The binder covered a mixed surface of a prefoldin subunit from Scarabaeidae (scarab beetles), where exposed strands and their connecting loops lay beside a largely hydrophobic helical face. The structures and binding effects described here were all computed, and none was measured.

Target sequence: MNIVDNKIKEYENFLEDVLKKDLREIDIKLNQSVEKYEEWENLQNTIRIWQTLNEKDLKMLVPLGNNINVNATAEDYDKLLVDIGVGCLLEMSFEEALKYSNIRMKVVKKDIDHYRQLAVHVKVKMKLVLLGINELILTK

Starting binder, 65 residues: DNEAFADYDLSDDQKEEIVEKVEEAGGVGLLISVTLEDDDEDEPAYLLIVQSPSGEQSYYVFPKQ

Structure prediction before any mutation:
């Protein structure tokens, strides 16, 4: 009775203090990586839209704030300013920026896959511990 | 020292502001030569469109120097 109850408590403590903690840390890193992927995807979508608009003569309504808008006619444009981190801003063509965004998204995707695999490993351990607790309870 | 602005009619202060706006957003910027419609006559300018990684867009107008 007391020995089995002590072992159940040890399994519960391992579940709560180790496995659930590990899973929370992995989920934080996974969510940060997913957010980065979505951020690059948003930037890439905008770059494609701007590229498409540049291939047309374009009139636009420019918001200046305070409910003031002005009509503008755009001339040709072919270059972007891209923040690449560490306080660096690079001028890129549309094609260069699309390639850059693809490379960044691939790197982040590898991180996402890595954290998914780590989470699966922890979840399997949690399931085994829960099955062990249930078996101890049933044989008490 | 940004060579991206070598062909632009912008002052040094305007170039610094453009860099600052894109860096503050942490995303991408598009600098377009535009003609603004005015009641008396059209005005040449640059339009800076900035998009943050979250998708928020901002617009800034710079008179040509």
């Amino acid at each position: 009775m007391n020995i089995v109850d002590n072992k159940i408590k040890e399994y519960e403590n391992f579940l709560e203090d180790v496995l659930k903690k590990d899973l929370r840390e992995i989920d934080i890193k996974l969510n940060q990586s997913v957010e980065k992927y979505e951020e690059w995807e948003n930037l890439q979508n905008t770059i494609r839209i701007w590229q498409t608009l540049n291939e047309k003569d374009l009139k636009m309504l420019v918001p200046l704030g305070n409910n003031i808008n002005v009509n503008a006619t755009a001339e040709d444009y072919d270059k972007l300013l891209v923040d690449i981190g560490v306080g660096c801003l690079l001028e890129m063509s549309f094609e260069e920026a699309l390639k850059y965004s693809n490379i960044r998204m691939k790197v982040v995707k590898k991180d996402i896959d890595h954290y998914r695999q780590l989470a699966v490993h922890v979840k399997v351990k949690m399931k085994l511990v829960l099955l062990g607790i249930n078996e101890l309870i049933l044989t008490k | 020292d940004n060579e991206a602005f070598a062909d632009y009619d912008l002052s040094d202060d305007q170039k610094e502001e453009i860099v600052e706006k894109v860096e503050e957003a942490g995303g991408v910027g598009l600098l377009i030569s535009v003609t603004l419609e005015d009641d008396d006559e059209d005005e040449p300018a640059y339009l800076l469109i900035v998009q943050s990684p979250s998708g928020e867009q901002s617009y800034y107008v710079f008179p040509k120097q």

The binder's first strand and its flanking loops made backbone hydrogen bonds to target N71, T73, E75, L81 and D83. Its helix rested on target L89, with its N-terminal loop nearby. Each candidate carried one or two binder swaps and was compared with the best design so far.

The first candidate combined I32→W and E37→T. I32, in the first strand, had packed against target A74 and Y77, while loop residue E37 had packed and backbone-bonded with target N71. Computed binding went down. The tryptophan also reached target L53 and M60, and the threonine kept only the backbone bond. Crowding by the large ring or the lost packing could have been responsible.

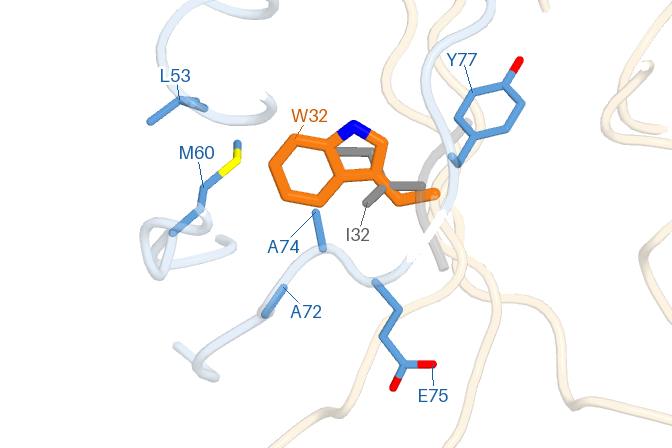
I32→W near target L53, M60, A74 and Y77, with the old side chain gray, the new one orange and target residues blue. Each close-up shows one of several predicted models, with close polar atoms joined by dashes; some don't hold up in repeat predictions, and the text doesn't count them.

Next came A4→S in the N-terminal loop, where alanine had touched target E91, and Y59→L in the third strand, where tyrosine had rested on target P63. The pair was predicted to be tolerated, with no gain. Serine hydrogen-bonded to E91 and leucine still covered P63, suggesting that this contact did not need an aromatic ring.

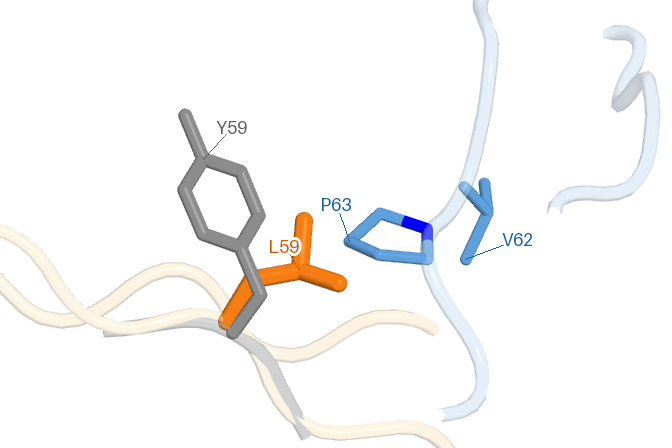
Y59→L beside target V62 and P63.

G26→N altered a loop glycine that had only grazed target D83. Computed binding stayed about level. The asparagine made equally little contact, so it probably had little to contribute.

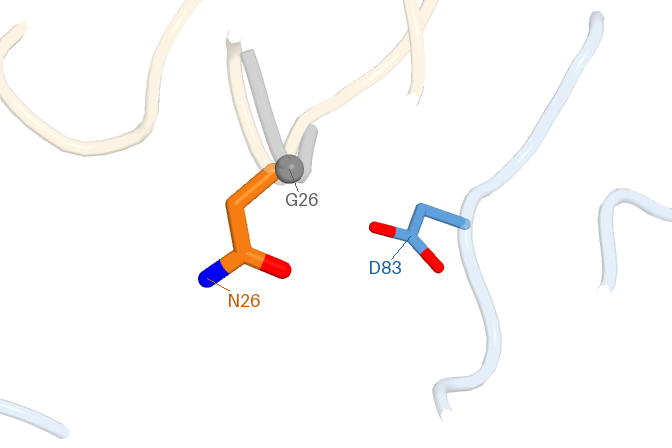
G26→N near target D83.

L30→F and T35→Q both fell in the first strand. L30 had sat against target W50, Y77 and L80, and T35 had made a backbone bond to target T73. Together they were expected to hurt. Phenylalanine picked up target T46 and F94 but lost Y77, while glutamine added a hydrogen bond to target E75. Binder V28 also lost W50, so the bulkier ring may have disturbed neighboring packing, though neither swap was tested alone.

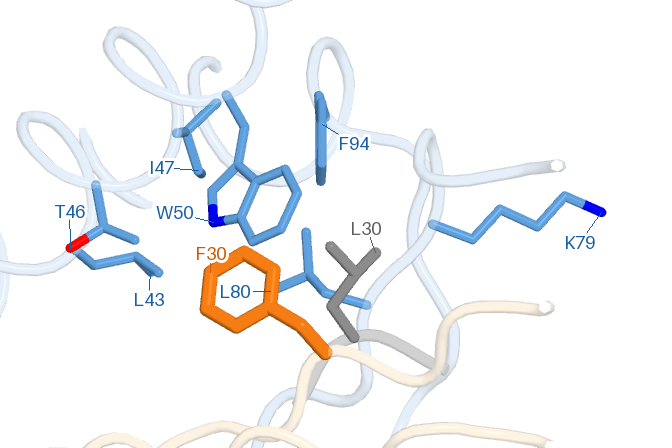
L30→F among target T46, W50, L80 and F94.

F5→L replaced an N-terminal loop phenylalanine that had packed on target L81. Computed binding went up, and this became the best design so far. Leucine kept the L81 contact, while binder Y8 gained a hydrogen bond to target E91 and binder L47 reached target M60. The smaller hydrophobic side chain may have let the loop settle more comfortably.

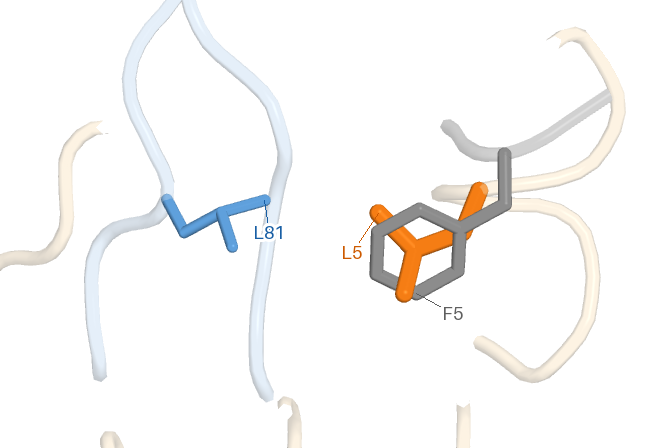
F5→L against target L81.

On that background, V28→I was paired with S33→P, both in the first strand. V28 had contacted target L43, W50 and V82, and S33 had held target E75 through packing and both backbone and side-chain hydrogen bonds. The model found this candidate about as likely to bind. Isoleucine added target T46 and I47, while proline gave up the side-chain bond. A gain and a loss could have canceled, or both swaps could have been neutral.

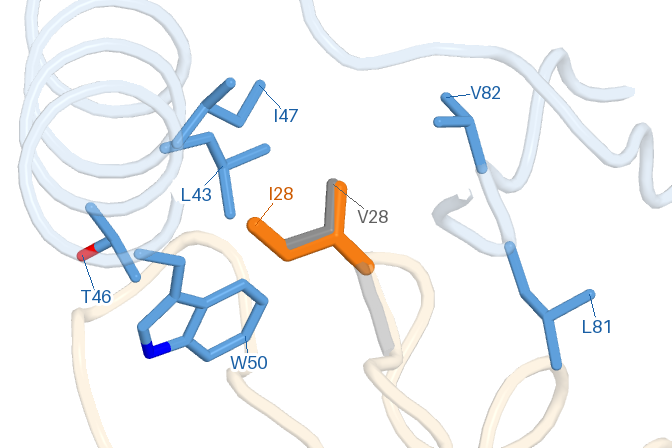
V28→I among target L43, T46, I47, W50 and V82.

S33→V tested the serine facing target E75 on its own. It was predicted to be tolerated, leaving binding about unchanged. Valine kept the backbone bond and packing, so the serine hydroxyl appeared dispensable. The bond from binder Y8 to target E91 also disappeared, with no evident cost.

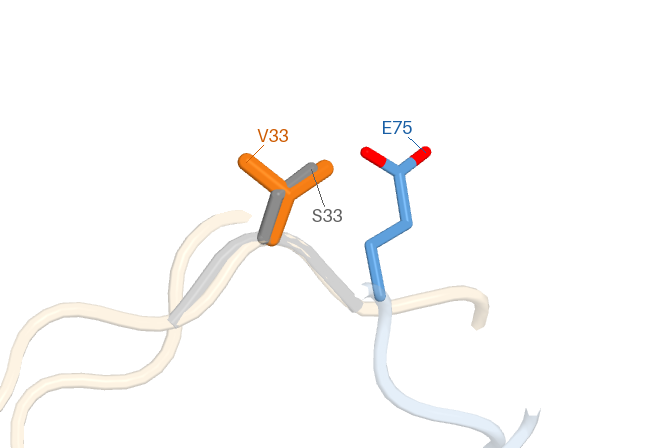
S33→V beside target E75.

L5→Q put a polar side chain where leucine had covered target L81. Computed binding went down sharply. Glutamine found no stable contact, binder Y8 moved from target E91 to the backbone of target D76, and binder L47 lost target M60. Phenylalanine and leucine had both packed here, so the loop probably relied on a hydrophobic anchor.

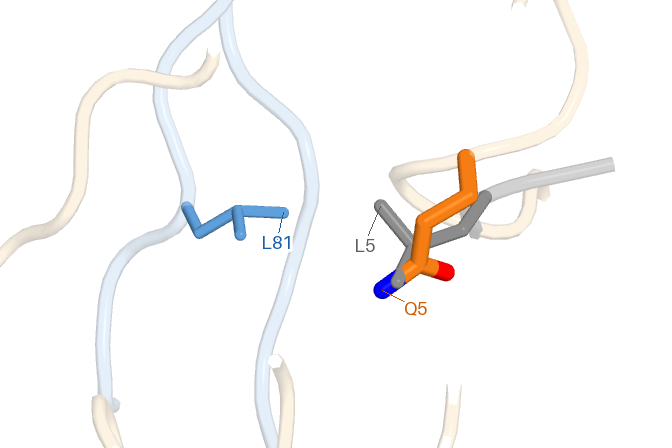
L5→Q near target L81.

Another candidate joined E23→R with E37→Q. E23, in the helix, had lain against target G87, and E37 had packed and backbone-bonded with target N71. Computed binding hardly moved. The old contacts survived, arginine hydrogen-bonded to the G87 backbone, and glutamine bonded to target T73. Such bonds may have earned little because they replaced bonds to water.

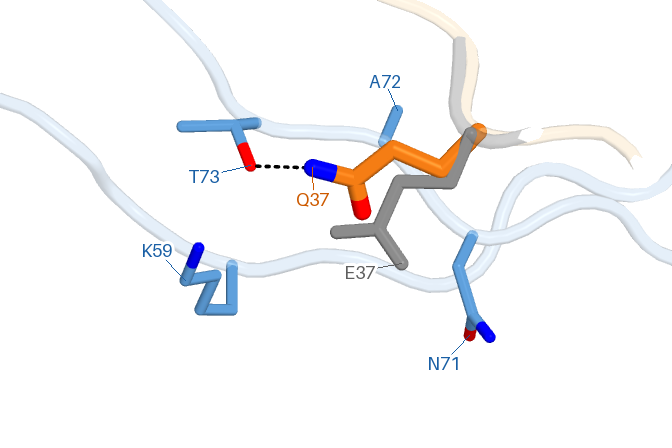
E37→Q near target N71 and T73.

E23→K changed the same neighbor of target G87, alongside I32→V, which shortened the side chain on target A74 and Y77. The pair was expected neither to help nor to hurt. Lysine bonded to the G87 backbone, and valine retained only Y77. Again, reversing the charge at binder position 23 brought no apparent benefit.

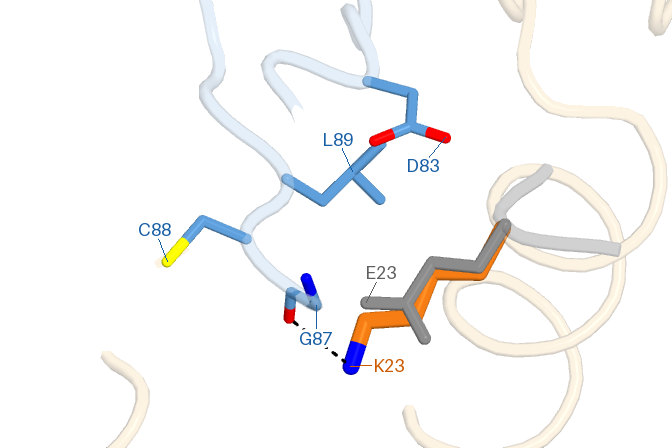
E23→K near target D83, G87 and L89.

L36→I changed a first-strand residue that had rested on target V70. By the model, the binder was no more or less likely to bind. Isoleucine kept that contact, as seemed reasonable for an equally large, equally greasy side chain.

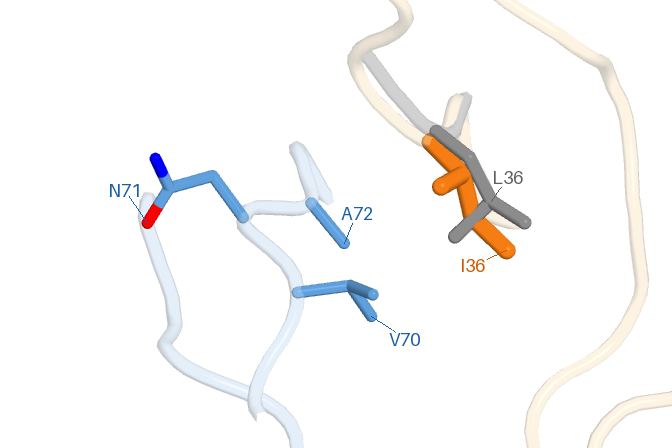
L36→I beside target V70.

L30→H came with L48→Y. L30 had packed against target W50, Y77 and L80, whereas L48, in the second strand, had just brushed target L81. The combination was predicted to be severely damaging. The model could not place the binder reliably, so no new contacts could be read. A polar histidine in a hydrophobic patch was a plausible cause, but the larger tyrosine could also have disrupted the binder's fold.

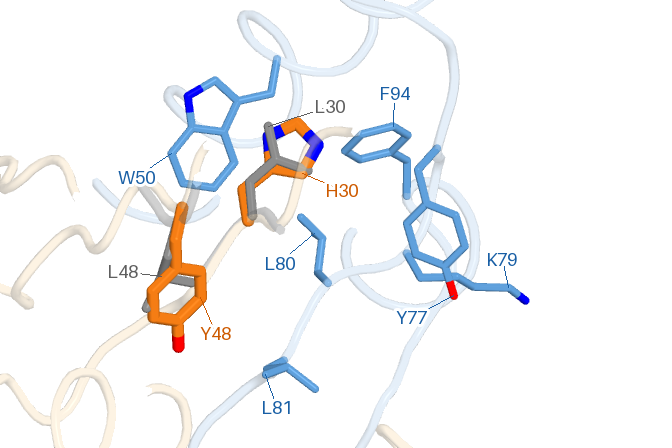
L30→H and L48→Y near target W50, Y77, L80 and L81.

A4→P was then combined with V28→I. A4 now made only glancing contact with target E91, and V28 still met target L43, W50 and V82. The pair was predicted to be advantageous and became the best design so far, with L5 retained. Isoleucine added target T46, I47 and L80, while proline only skimmed target L81, L89 and E91. Binder L5 and P53 gained hydrogen bonds involving the backbone, with target E91 and N42 respectively. Fuller packing and a stiffer loop were both plausible reasons, but V28→I had brought no net gain alongside S33→P, and neither swap could take sole credit.

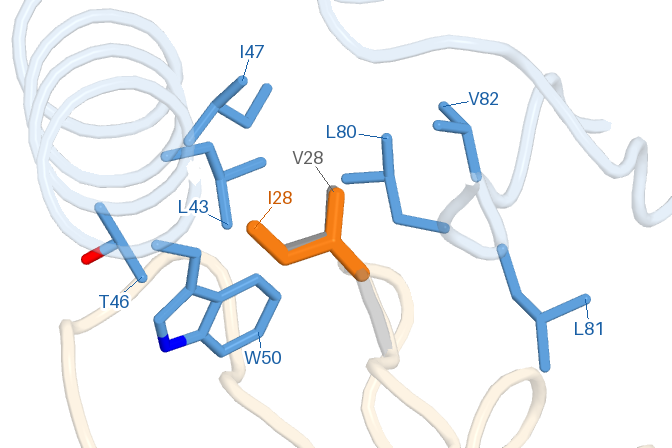
V28→I among target L43, T46, I47, W50, L80 and V82.

From that design, N2→A and Y8→F changed the N-terminal loop. N2 had lacked a lasting target contact, while Y8 had hydrogen-bonded to target E91. The binder became far less likely to bind, by the model. Alanine stayed clear of the target, and phenylalanine, lacking the hydroxyl, scarcely met E91. The missing bond was the likelier cause, although N2→A could have contributed.

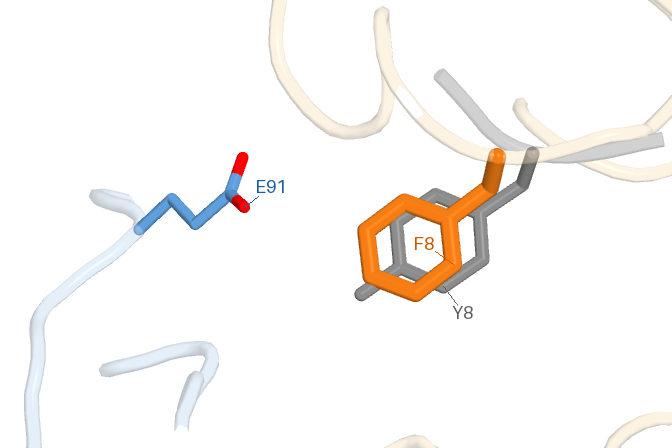
Y8→F near target E91.

Y8→N alone replaced the tyrosine bonded to target E91. Computed binding fell steeply. Asparagine made no consistent contact and was probably too short to reach. As with the phenylalanine candidate, binder I28 lost target L80 and binder P53 lost its bond to target N42. Tyrosine seemed to supply both reach and a hydroxyl, though the bond's harmless loss with S33→V suggested that it was not the whole explanation.

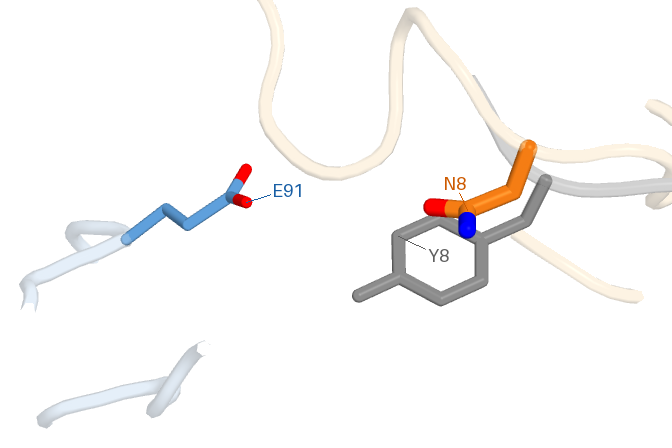
Y8→N near target E91.

E23→L changed the helix glutamate, which in this design lay only loosely against target D83, G87, C88 and L89. The swap was predicted to be tolerated without improving anything. Leucine packed on D83, G87 and L89, but this site seemed largely indifferent to side-chain chemistry.

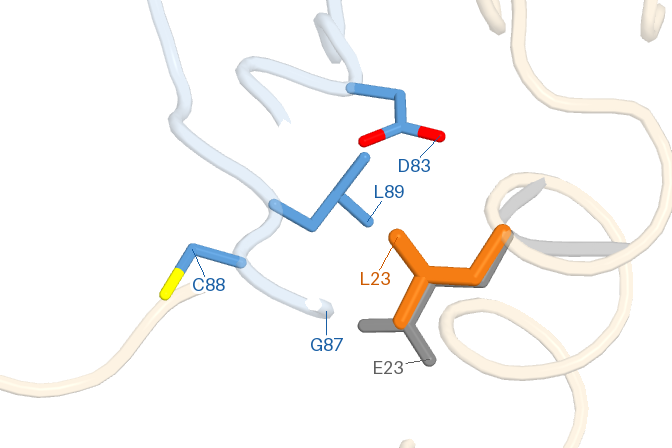
E23→L near target D83, G87, C88 and L89.

The best design overall carried A4→P, F5→L and V28→I. Its predicted binding was far better than that of the start, and its interface was modelled with confidence.

Final binder: DNEPLADYDLSDDQKEEIVEKVEEAGGIGLLISVTLEDDDEDEPAYLLIVQSPSGEQSYYVFPKQ

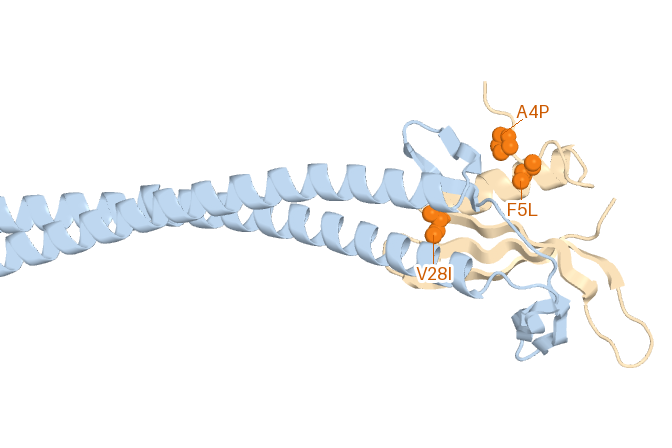
The final complex, with the target pale blue, the binder pale orange and side chains that differ from the start as orange spheres.

The predictions favored a binder that paired its backbone with target N71, T73, E75, L81 and D83 and covered the adjacent hydrophobic surface with aliphatic side chains. That meant leucine at binder position 5 on target L81, isoleucine at 28 against target L43, I47, W50 and V82 (together with proline at 4), and leucine at 30 on target W50 and Y77. They also favored tyrosine at binder position 8, facing target E91.

Binder positions 23, 26, 33, 36 and 59 accepted the alternatives tried, and extra polar bonds there or at 37 brought no predicted gain. The clearest things to avoid were glutamine at binder position 5 and loss of the tyrosine at 8. Rings at binder positions 30 and 32 also looked unfavorable, although that evidence came only from paired swaps.